# Editing a minibinder against TsaE

The target is TsaE from Epsilonproteobacteria, a protein involved in making the tRNA modification threonylcarbamoyladenosine. The binding site spans an exposed strand, nearby loops and a helix.

Target sequence: MEAPLEGLMSVAEQMKEIFPDDAVIFLRGNLAAGKTTLTKALAKVKGCSDEVTSPTFSIQQIYDNGLYHYDLYQCPNEKFMAMGLLESLEEPGWHLIEWGDEALENLLRMHGFYVAVVEITPKEGKRQYKVTTDA

Starting binder, a 91-residue minibinder: DPYDEPGETARALVRPDGEVELTRRDPRGEVTRARLRADVRLFEDDVFLTVEASSGVKALYMLPNAREVDGDYVARIPPGTFRSMLRFVPQ

The two are predicted to dock like this:
Amino acid sequence: MEAPLEGLMSVAEQMKEIFPDDAVIFLRGNLAAGKTTLTKALAKVKGCSDEVTSPTFSIQQIYDNGLYHYDLYQCPNEKFMAMGLLESLEEPGWHLIEWGDEALENLLRMHGFYVAVVEITPKEGKRQYKVTTDA
Amino acid sequence: DPYDEPGETARALVRPDGEVELTRRDPRGEVTRARLRADVRLFEDDVFLTVEASSGVKALYMLPNAREVDGDYVARIPPGTFRSMLRFVPQ
């Protein structure tokens, strides 16, 4: 799916219709600001009342209404596992993962998690949102 | 970009009981301090802090390059670390 910047809430509503209630969602692309903006929109359509901010220097932020946000830029998969974050992913809700690699993605699929990937790319004043799901 | 604050430094002093003192020095040498409570976990050479804001939002931080000093842990941190969880005050 593709949308102009002003259509972001429509994109988030469509993703809500695609995603199950419990999902791991990898956010990818070269536009870090686009990931944060999308995260805020997804939180709004999920009904999250907490203010969503950039996860500056944190690995995990836990919000209300089943929204979890992860930034794994400085967190190797070994440390992710050692900190019990795999168990955290079993909690009900949407788990939004920035900087998650393909090894982690494949591991989660092998363990039976529902995994979606949202890739954000620039397109002449717009953002392109490519959604890939398990089903 | 919160990572690009020239001339600013910040550090965290982490006590094993969960008290964390944050010290920020701005480019003119002014020092501000803040305190927060955290659940502290150690894994290998890393210090992990779980912090809860007054709003109820919880966040997990990994402090790189932490060193043990007299039973406490000291780490340099980017100046914007924990910003969403607290406010700094001058000392």

The target's strand runs from I59 to Y63, with F57 and S58 just before it, and its helix presents E78, K79, A82, M83 and L85. All structures and changes in binding described here are predicted, not measured. Each mutant is compared with the parent sequence, meaning the best design up to that point.

## L60Y

Binder L60, in the strand that pairs with the target's, forms backbone hydrogen bonds with target I59 and Q60 and packs against I59 and L85. Does L60Y confer improved recognition of the target?

No, predicted recognition worsens. Tyrosine keeps the backbone bonds, but trades its packing on target I59 for M83, and binder F48 also loses I59. The larger, more polar ring probably disturbs this hydrophobic cluster.

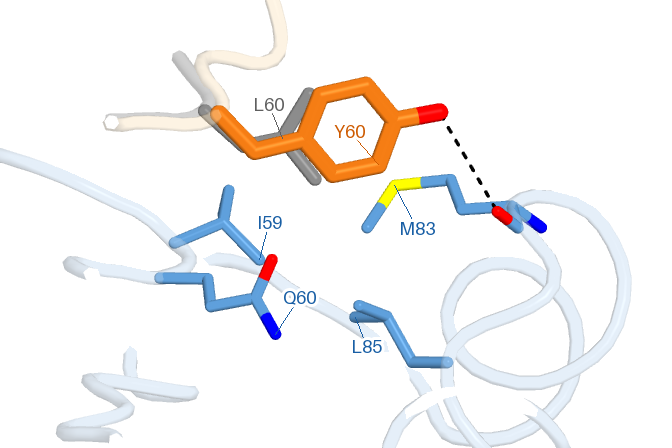
L60Y beside target I59, Q60, M83 and L85, with the old side chain gray, the new one orange and target residues blue. The close-ups each come from a single predicted structure, whose polar contacts are dashed; the description keeps to bonds found in a majority of the models.

## R11A

Binder R11 lies in the first strand and makes no lasting contact with the target. How would R11A change the interaction?

It is predicted to strengthen it, and R11A joins the parent sequence. Alanine does not touch the target either. Elsewhere, binder R87 gains a hydrogen bond to target T53 and binder F48 loses target I59, but L60Y shows both shifts too, so the contacts do not explain the gain.

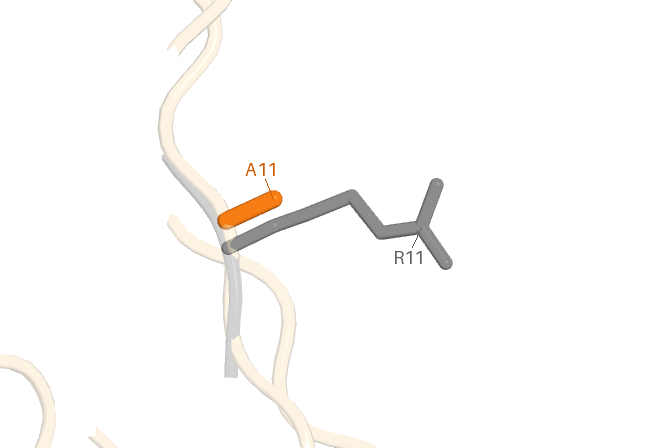
R11A, with no target residue near enough to be drawn.

## R41L+V57M+P78L

Binder R41, in a strand, hydrogen-bonds to the backbone of target A82 and M83 and rests against M83. Binder V57, in the pairing strand, touches target D50 and Y63, while the binder's loop residue P78 touches target F57. What is the expected affinity change for R41L+V57M+P78L?

A decrease. Both leucines keep their packing partners, but L41 cannot make arginine's hydrogen bonds, and M57 loses target D50. Either loss might contribute, though no edit is isolated.

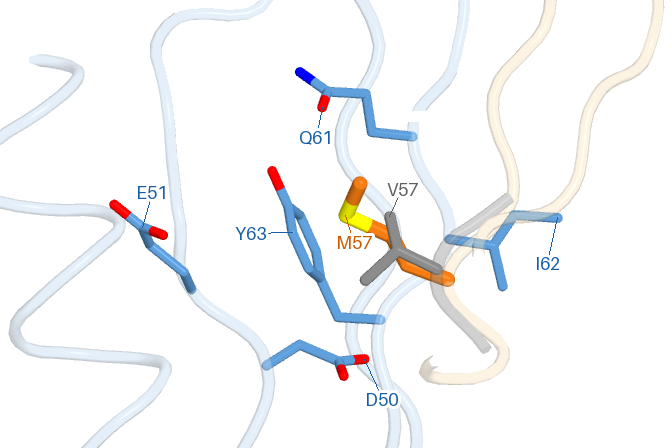
V57M with target D50, E51, Q61, I62 and Y63.

## V57I

Binder V57 sits against target D50 and Y63. Does V57I alone improve recognition?

No; predicted recognition is about the same, and the parent sequence keeps valine. Isoleucine touches the same residues. Both side chains are beta-branched and suit a strand, and the extra carbon seems to add little.

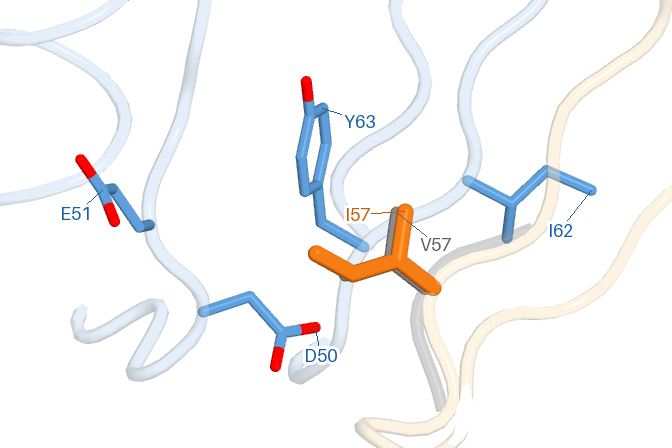
V57I with target D50, E51, I62 and Y63.

## R41L+L42R+K58R

Binder R41 bonds to the target helix's backbone, while its neighbor L42 has no persistent target contact. Binder K58 pairs through its backbone with target I62 and also packs against it. How would R41L+L42R+K58R change the interaction?

In the prediction it hardly changes, and the edits are dropped. L41 keeps only its packing on target M83, R42 makes no lasting contact, and R58 behaves like lysine. The hydrogen bonds of R41 may therefore be dispensable, unless the other edits offset their loss.

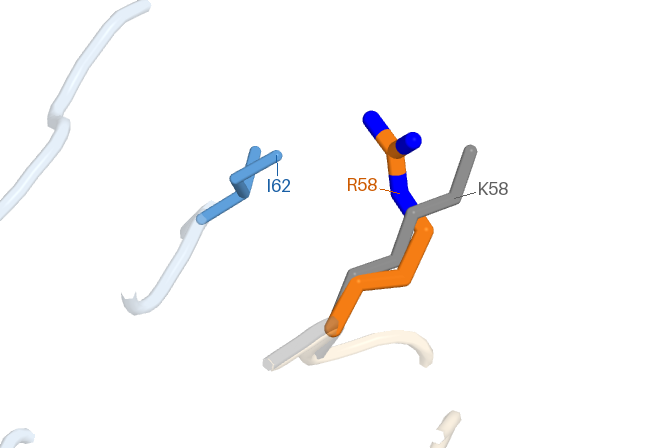
K58R beside target I62.

## K58R+L60K+Y61F+R87Q

In the pairing strand, binder K58 meets target I62, L60 meets I59, Q60 and L85, and Y61 lies against F57 and S58. Binder R87, on a helix, hydrogen-bonds to target T53 and Q61. What affinity change is expected for K58R+L60K+Y61F+R87Q?

A decrease. R58 and F61 preserve the old contacts. K60 keeps the backbone pairing but packs on target Q60, M83 and L85, leaving I59, while Q87 merely grazes Q61. A charge in the hydrophobic cluster and the lost arginine bonds are both plausible costs.

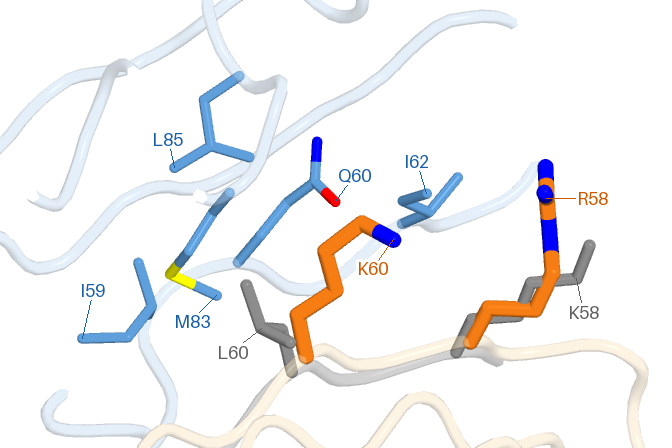
L60K and K58R with target I59, Q60, I62, M83 and L85.

## A59N+M62Y+S84H

Binder A59, in the pairing strand, brushes target Q60 and Q61, and binder M62 packs against target I59 and Q74. Binder S84, on the helix, lightly touches target T56. Does A59N+M62Y+S84H confer improved recognition?

No, predicted recognition worsens sharply. The mutant cannot be placed on the target with confidence, so there are no new contacts to read. All three side chains grow, which may crowd the interface.

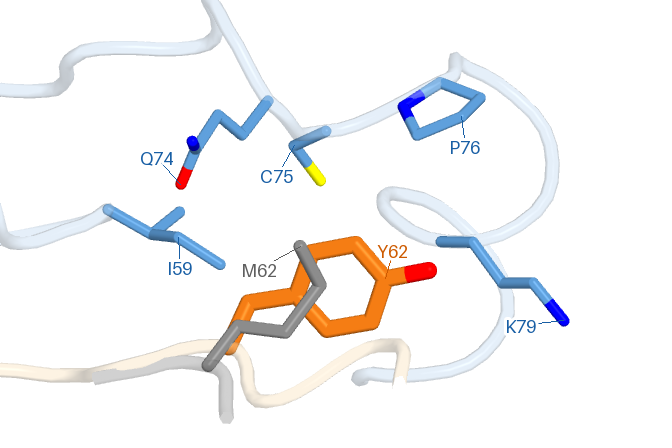
M62Y with target I59, Q74, C75, P76 and K79.

## R41Y+D46E+L60V+P78K

Binder R41 bonds to the backbone of target A82 and M83, and the binder's strand residue D46 forms a salt bridge with target K79. Binder L60 packs on target I59 and L85, and binder P78 on target F57. How would R41Y+D46E+L60V+P78K change the interaction?

It is predicted to weaken it. E46 retains the salt bridge, but Y41 only skims the helix and K78 loses F57. V60 keeps its backbone bonds yet packs only on target Q60, probably being too short to reach leucine's partners. The losses cannot be weighed separately.

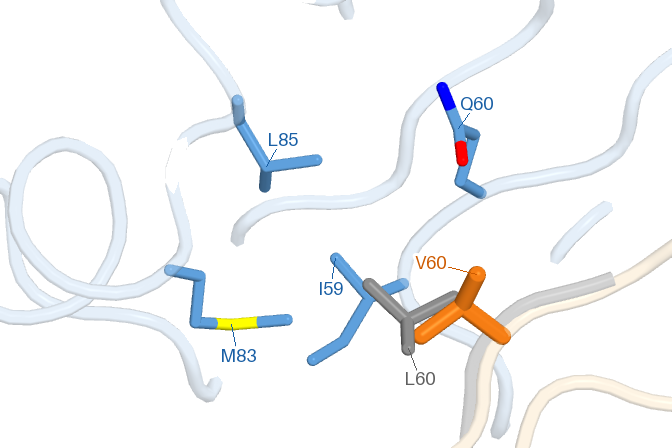
L60V with target I59, Q60, M83 and L85.

## F43Y+V57I+P78R

Binder F43, in a strand facing the target's helix, packs against K79 and A82. Binder V57 touches target D50 and Y63, and binder P78 touches target F57. What is the expected affinity change for F43Y+V57I+P78R?

An increase, and all three edits enter the parent sequence. Y43 hydrogen-bonds to target E78 and packs along E78, K79, A82 and M83. I57 and R78 keep their predecessors' partners, and binder F48 regains target I59. A hydroxyl that reaches a carboxylate is an appealing explanation, especially as V57I alone changes little, but F43Y is not isolated from P78R.

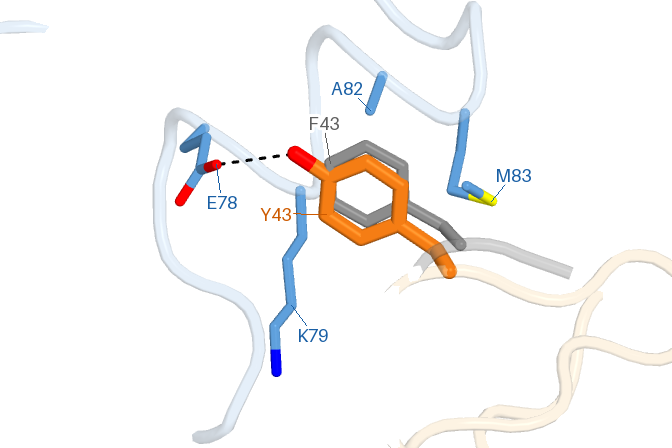
F43Y with target E78, K79, A82 and M83.

## F48Y+K58V+M62N

Binder F48, in a strand, packs against target I59 and M83. Binder K58 pairs with target I62, and binder M62 touches target I59 and Q74. Does F48Y+K58V+M62N improve recognition?

No, the model predicts poorer recognition. Y48 and V58 keep the same partners, but N62 loses target Q74, and binder Y43 loses its hydrogen bond to target E78. Added polarity around the hydrophobic target I59 may be the cost.

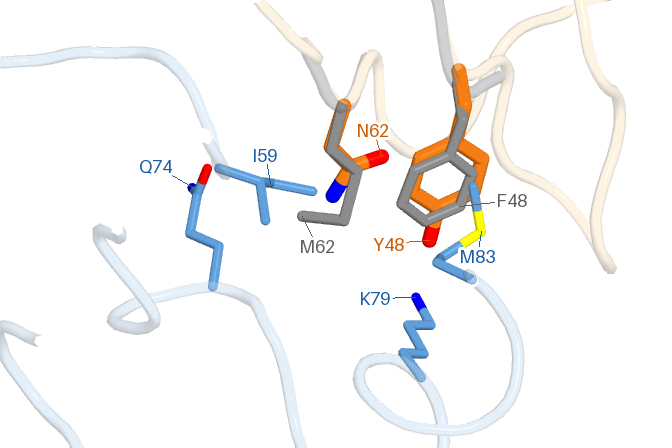
F48Y and M62N with target I59, Q74, K79 and M83.

## M62T

Binder M62 spans target I59 and Q74. How would M62T alone change the interaction?

It is predicted to weaken it greatly. Threonine touches only I59, and the bond from binder Y43 to target E78 disappears again. Methionine's long, flexible chain seems to fit a space that short polar residues leave unfilled and a rigid tyrosine may crowd.

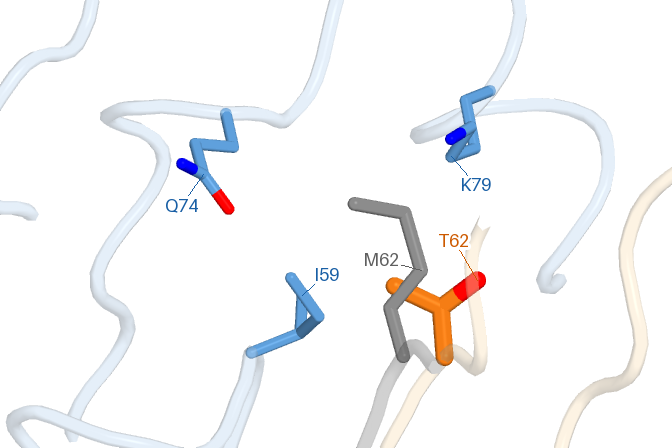
M62T with target I59, Q74 and K79.

## F48E

The ring of binder F48 lies against target I59 and M83. What affinity change is expected for F48E?

A large decrease, with no reliable bound arrangement found. Glutamate removes the ring and would put a charge against hydrophobic side chains, a penalty that nearby target K79 apparently cannot repay.

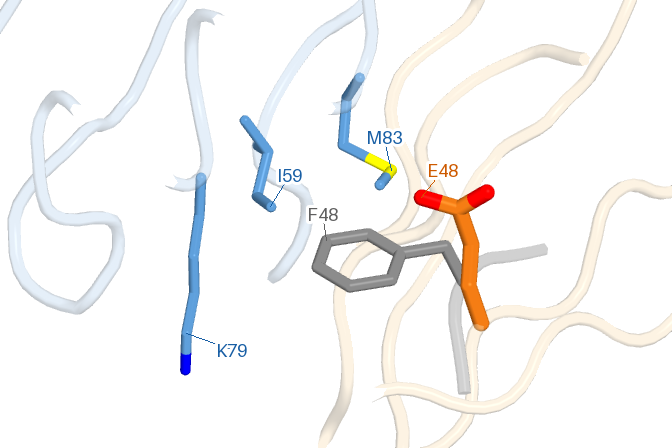
F48E, laid onto the parent sequence's pose, with target I59, K79 and M83.

## P27A+E44G+S54A+Y73T

The binder's loop residue E44 sits near the like charge of target E78. Binder P27 and S54, in loops, and Y73, in a strand, make no sustained target contact. Does P27A+E44G+S54A+Y73T confer improved recognition?

Yes, predicted recognition improves, and the parent sequence takes all four edits. None of the new residues holds a contact with the target. Binder F48 now also packs on target K79, while binder R78 leaves target F57. Removing the repulsion at binder position 44 is a likely contributor, though indirect effects of the other edits remain possible.

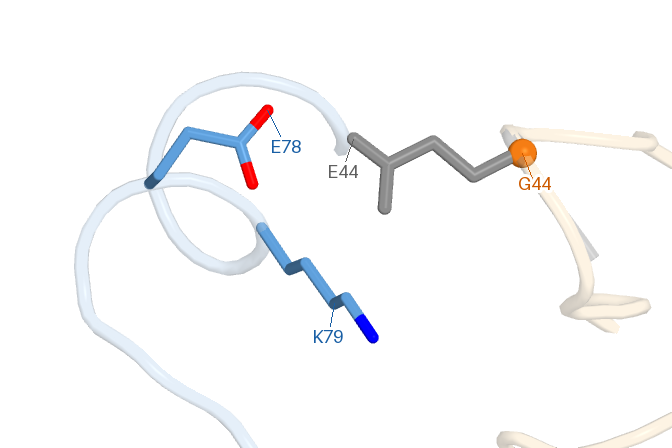
E44G near target E78 and K79.

## D46Q

Binder D46 forms the salt bridge with target K79. How would D46Q change the interaction?

It would weaken it greatly, according to the prediction. Glutamine still hydrogen-bonds to K79, but binder F48 stops packing on that lysine and binder Y43 stops packing on target E78. The negative charge appears to matter, and a neutral hydrogen bond is a poor substitute.

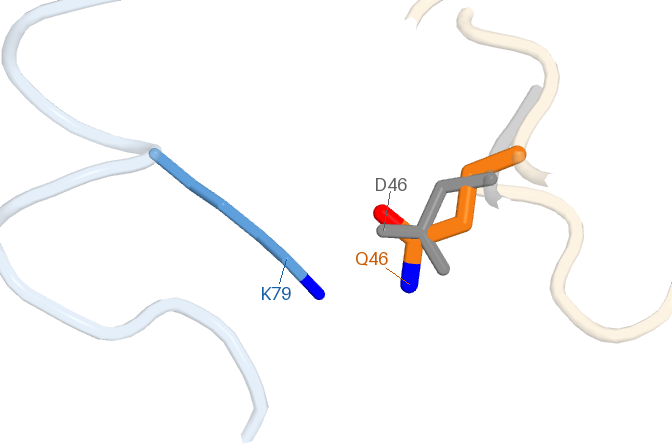
D46Q beside target K79.

## Y61F

Binder Y61 lies against target F57 and S58. What is the expected affinity change for Y61F alone?

None to speak of, so tyrosine stays. Phenylalanine packs on the same residues, and binder R78 touches target F57 again. The hydroxyl seems to contribute little here.

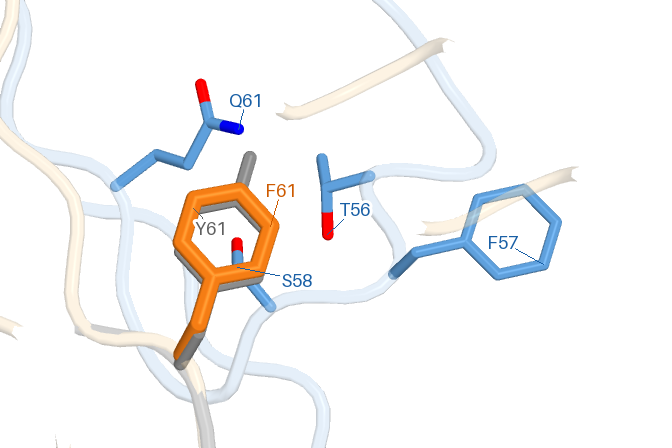
Y61F with target T56, F57, S58 and Q61.

## F48Y

Binder F48 now packs against target I59, K79 and M83. Does F48Y alone improve recognition?

No, predicted recognition worsens. Tyrosine keeps I59 and M83 but loses K79. Binder Y43 also stops packing on target E78, and binder R87 loses a backbone bond to target E51. Taken with F48E, this suggests the spot prefers a wholly nonpolar ring.

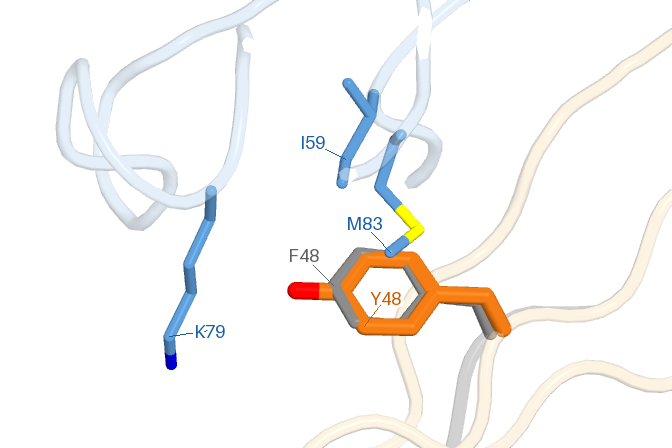
F48Y with target I59, K79 and M83.

## A59S+Y61L+T81I

Binder A59 packs against target Q61, and binder Y61 against target F57 and S58. Binder T81, on the helix, only brushes target F57. How would A59S+Y61L+T81I change the interaction?

It is predicted to weaken it. L61 keeps its partners, and binder I81 and M85 now pack on target F57. However, S59 only grazes target Q60 and Q61, and binder S84 and R87 lose their bonds to the backbone of target T56 and E51. Repacking around F57 may shift the binder's helix, but no single edit can be blamed.

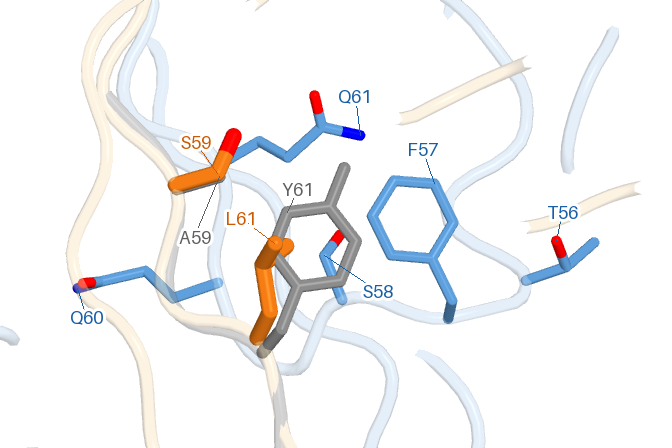
Y61L and A59S with target T56, F57, S58, Q60 and Q61.

## The resulting design

The best design carries R11A+P27A+F43Y+E44G+S54A+V57I+Y73T+P78R. It is predicted to bind far better than the starting binder, and its interface is modelled with confidence.

Final sequence: DPYDEPGETAAALVRPDGEVELTRRDARGEVTRARLRADVRLYGDDVFLTVEAASGIKALYMLPNAREVDGDTVARIRPGTFRSMLRFVPQ

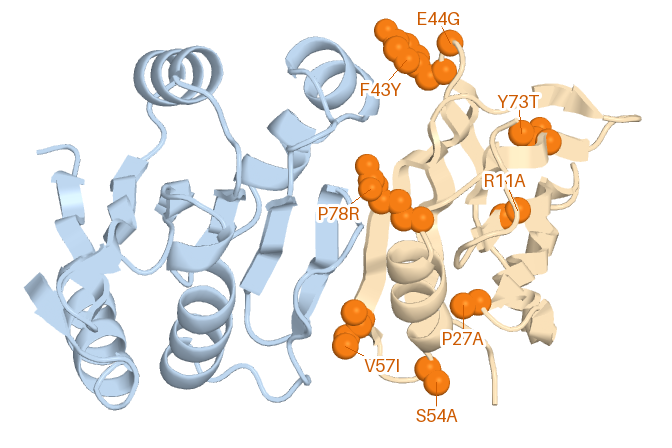
The whole final complex, with the target pale blue, the binder pale orange and side chains that differ from the start as orange spheres.

## What TsaE wants from a binder

The predictions favor a strand whose backbone, at binder positions 58 and 60, pairs with target I59, Q60 and I62. Pairing alone is not enough, since several poorer mutants retain it. Around target I59, M83 and L85, the favored binder side chains are phenylalanine at 48, leucine at 60 and methionine at 62. Every mutant that alters one of them fares worse, so added polarity and changes of size are best avoided there.

Along the target's helix, the predictions favor a negative charge at binder 46 facing K79. The best design also has tyrosine at 43 reaching target E78 and no acid at 44 to repel it, though both arrive alongside other edits.

The edges are more tolerant in the models. Binder 57 accepts valine or isoleucine against target D50 and Y63, and binder 61 accepts tyrosine or phenylalanine against target F57. On less direct evidence, the predictions also favor keeping binder A59 small and retaining S84 and R87, which hydrogen-bond to the backbone of the target's loop.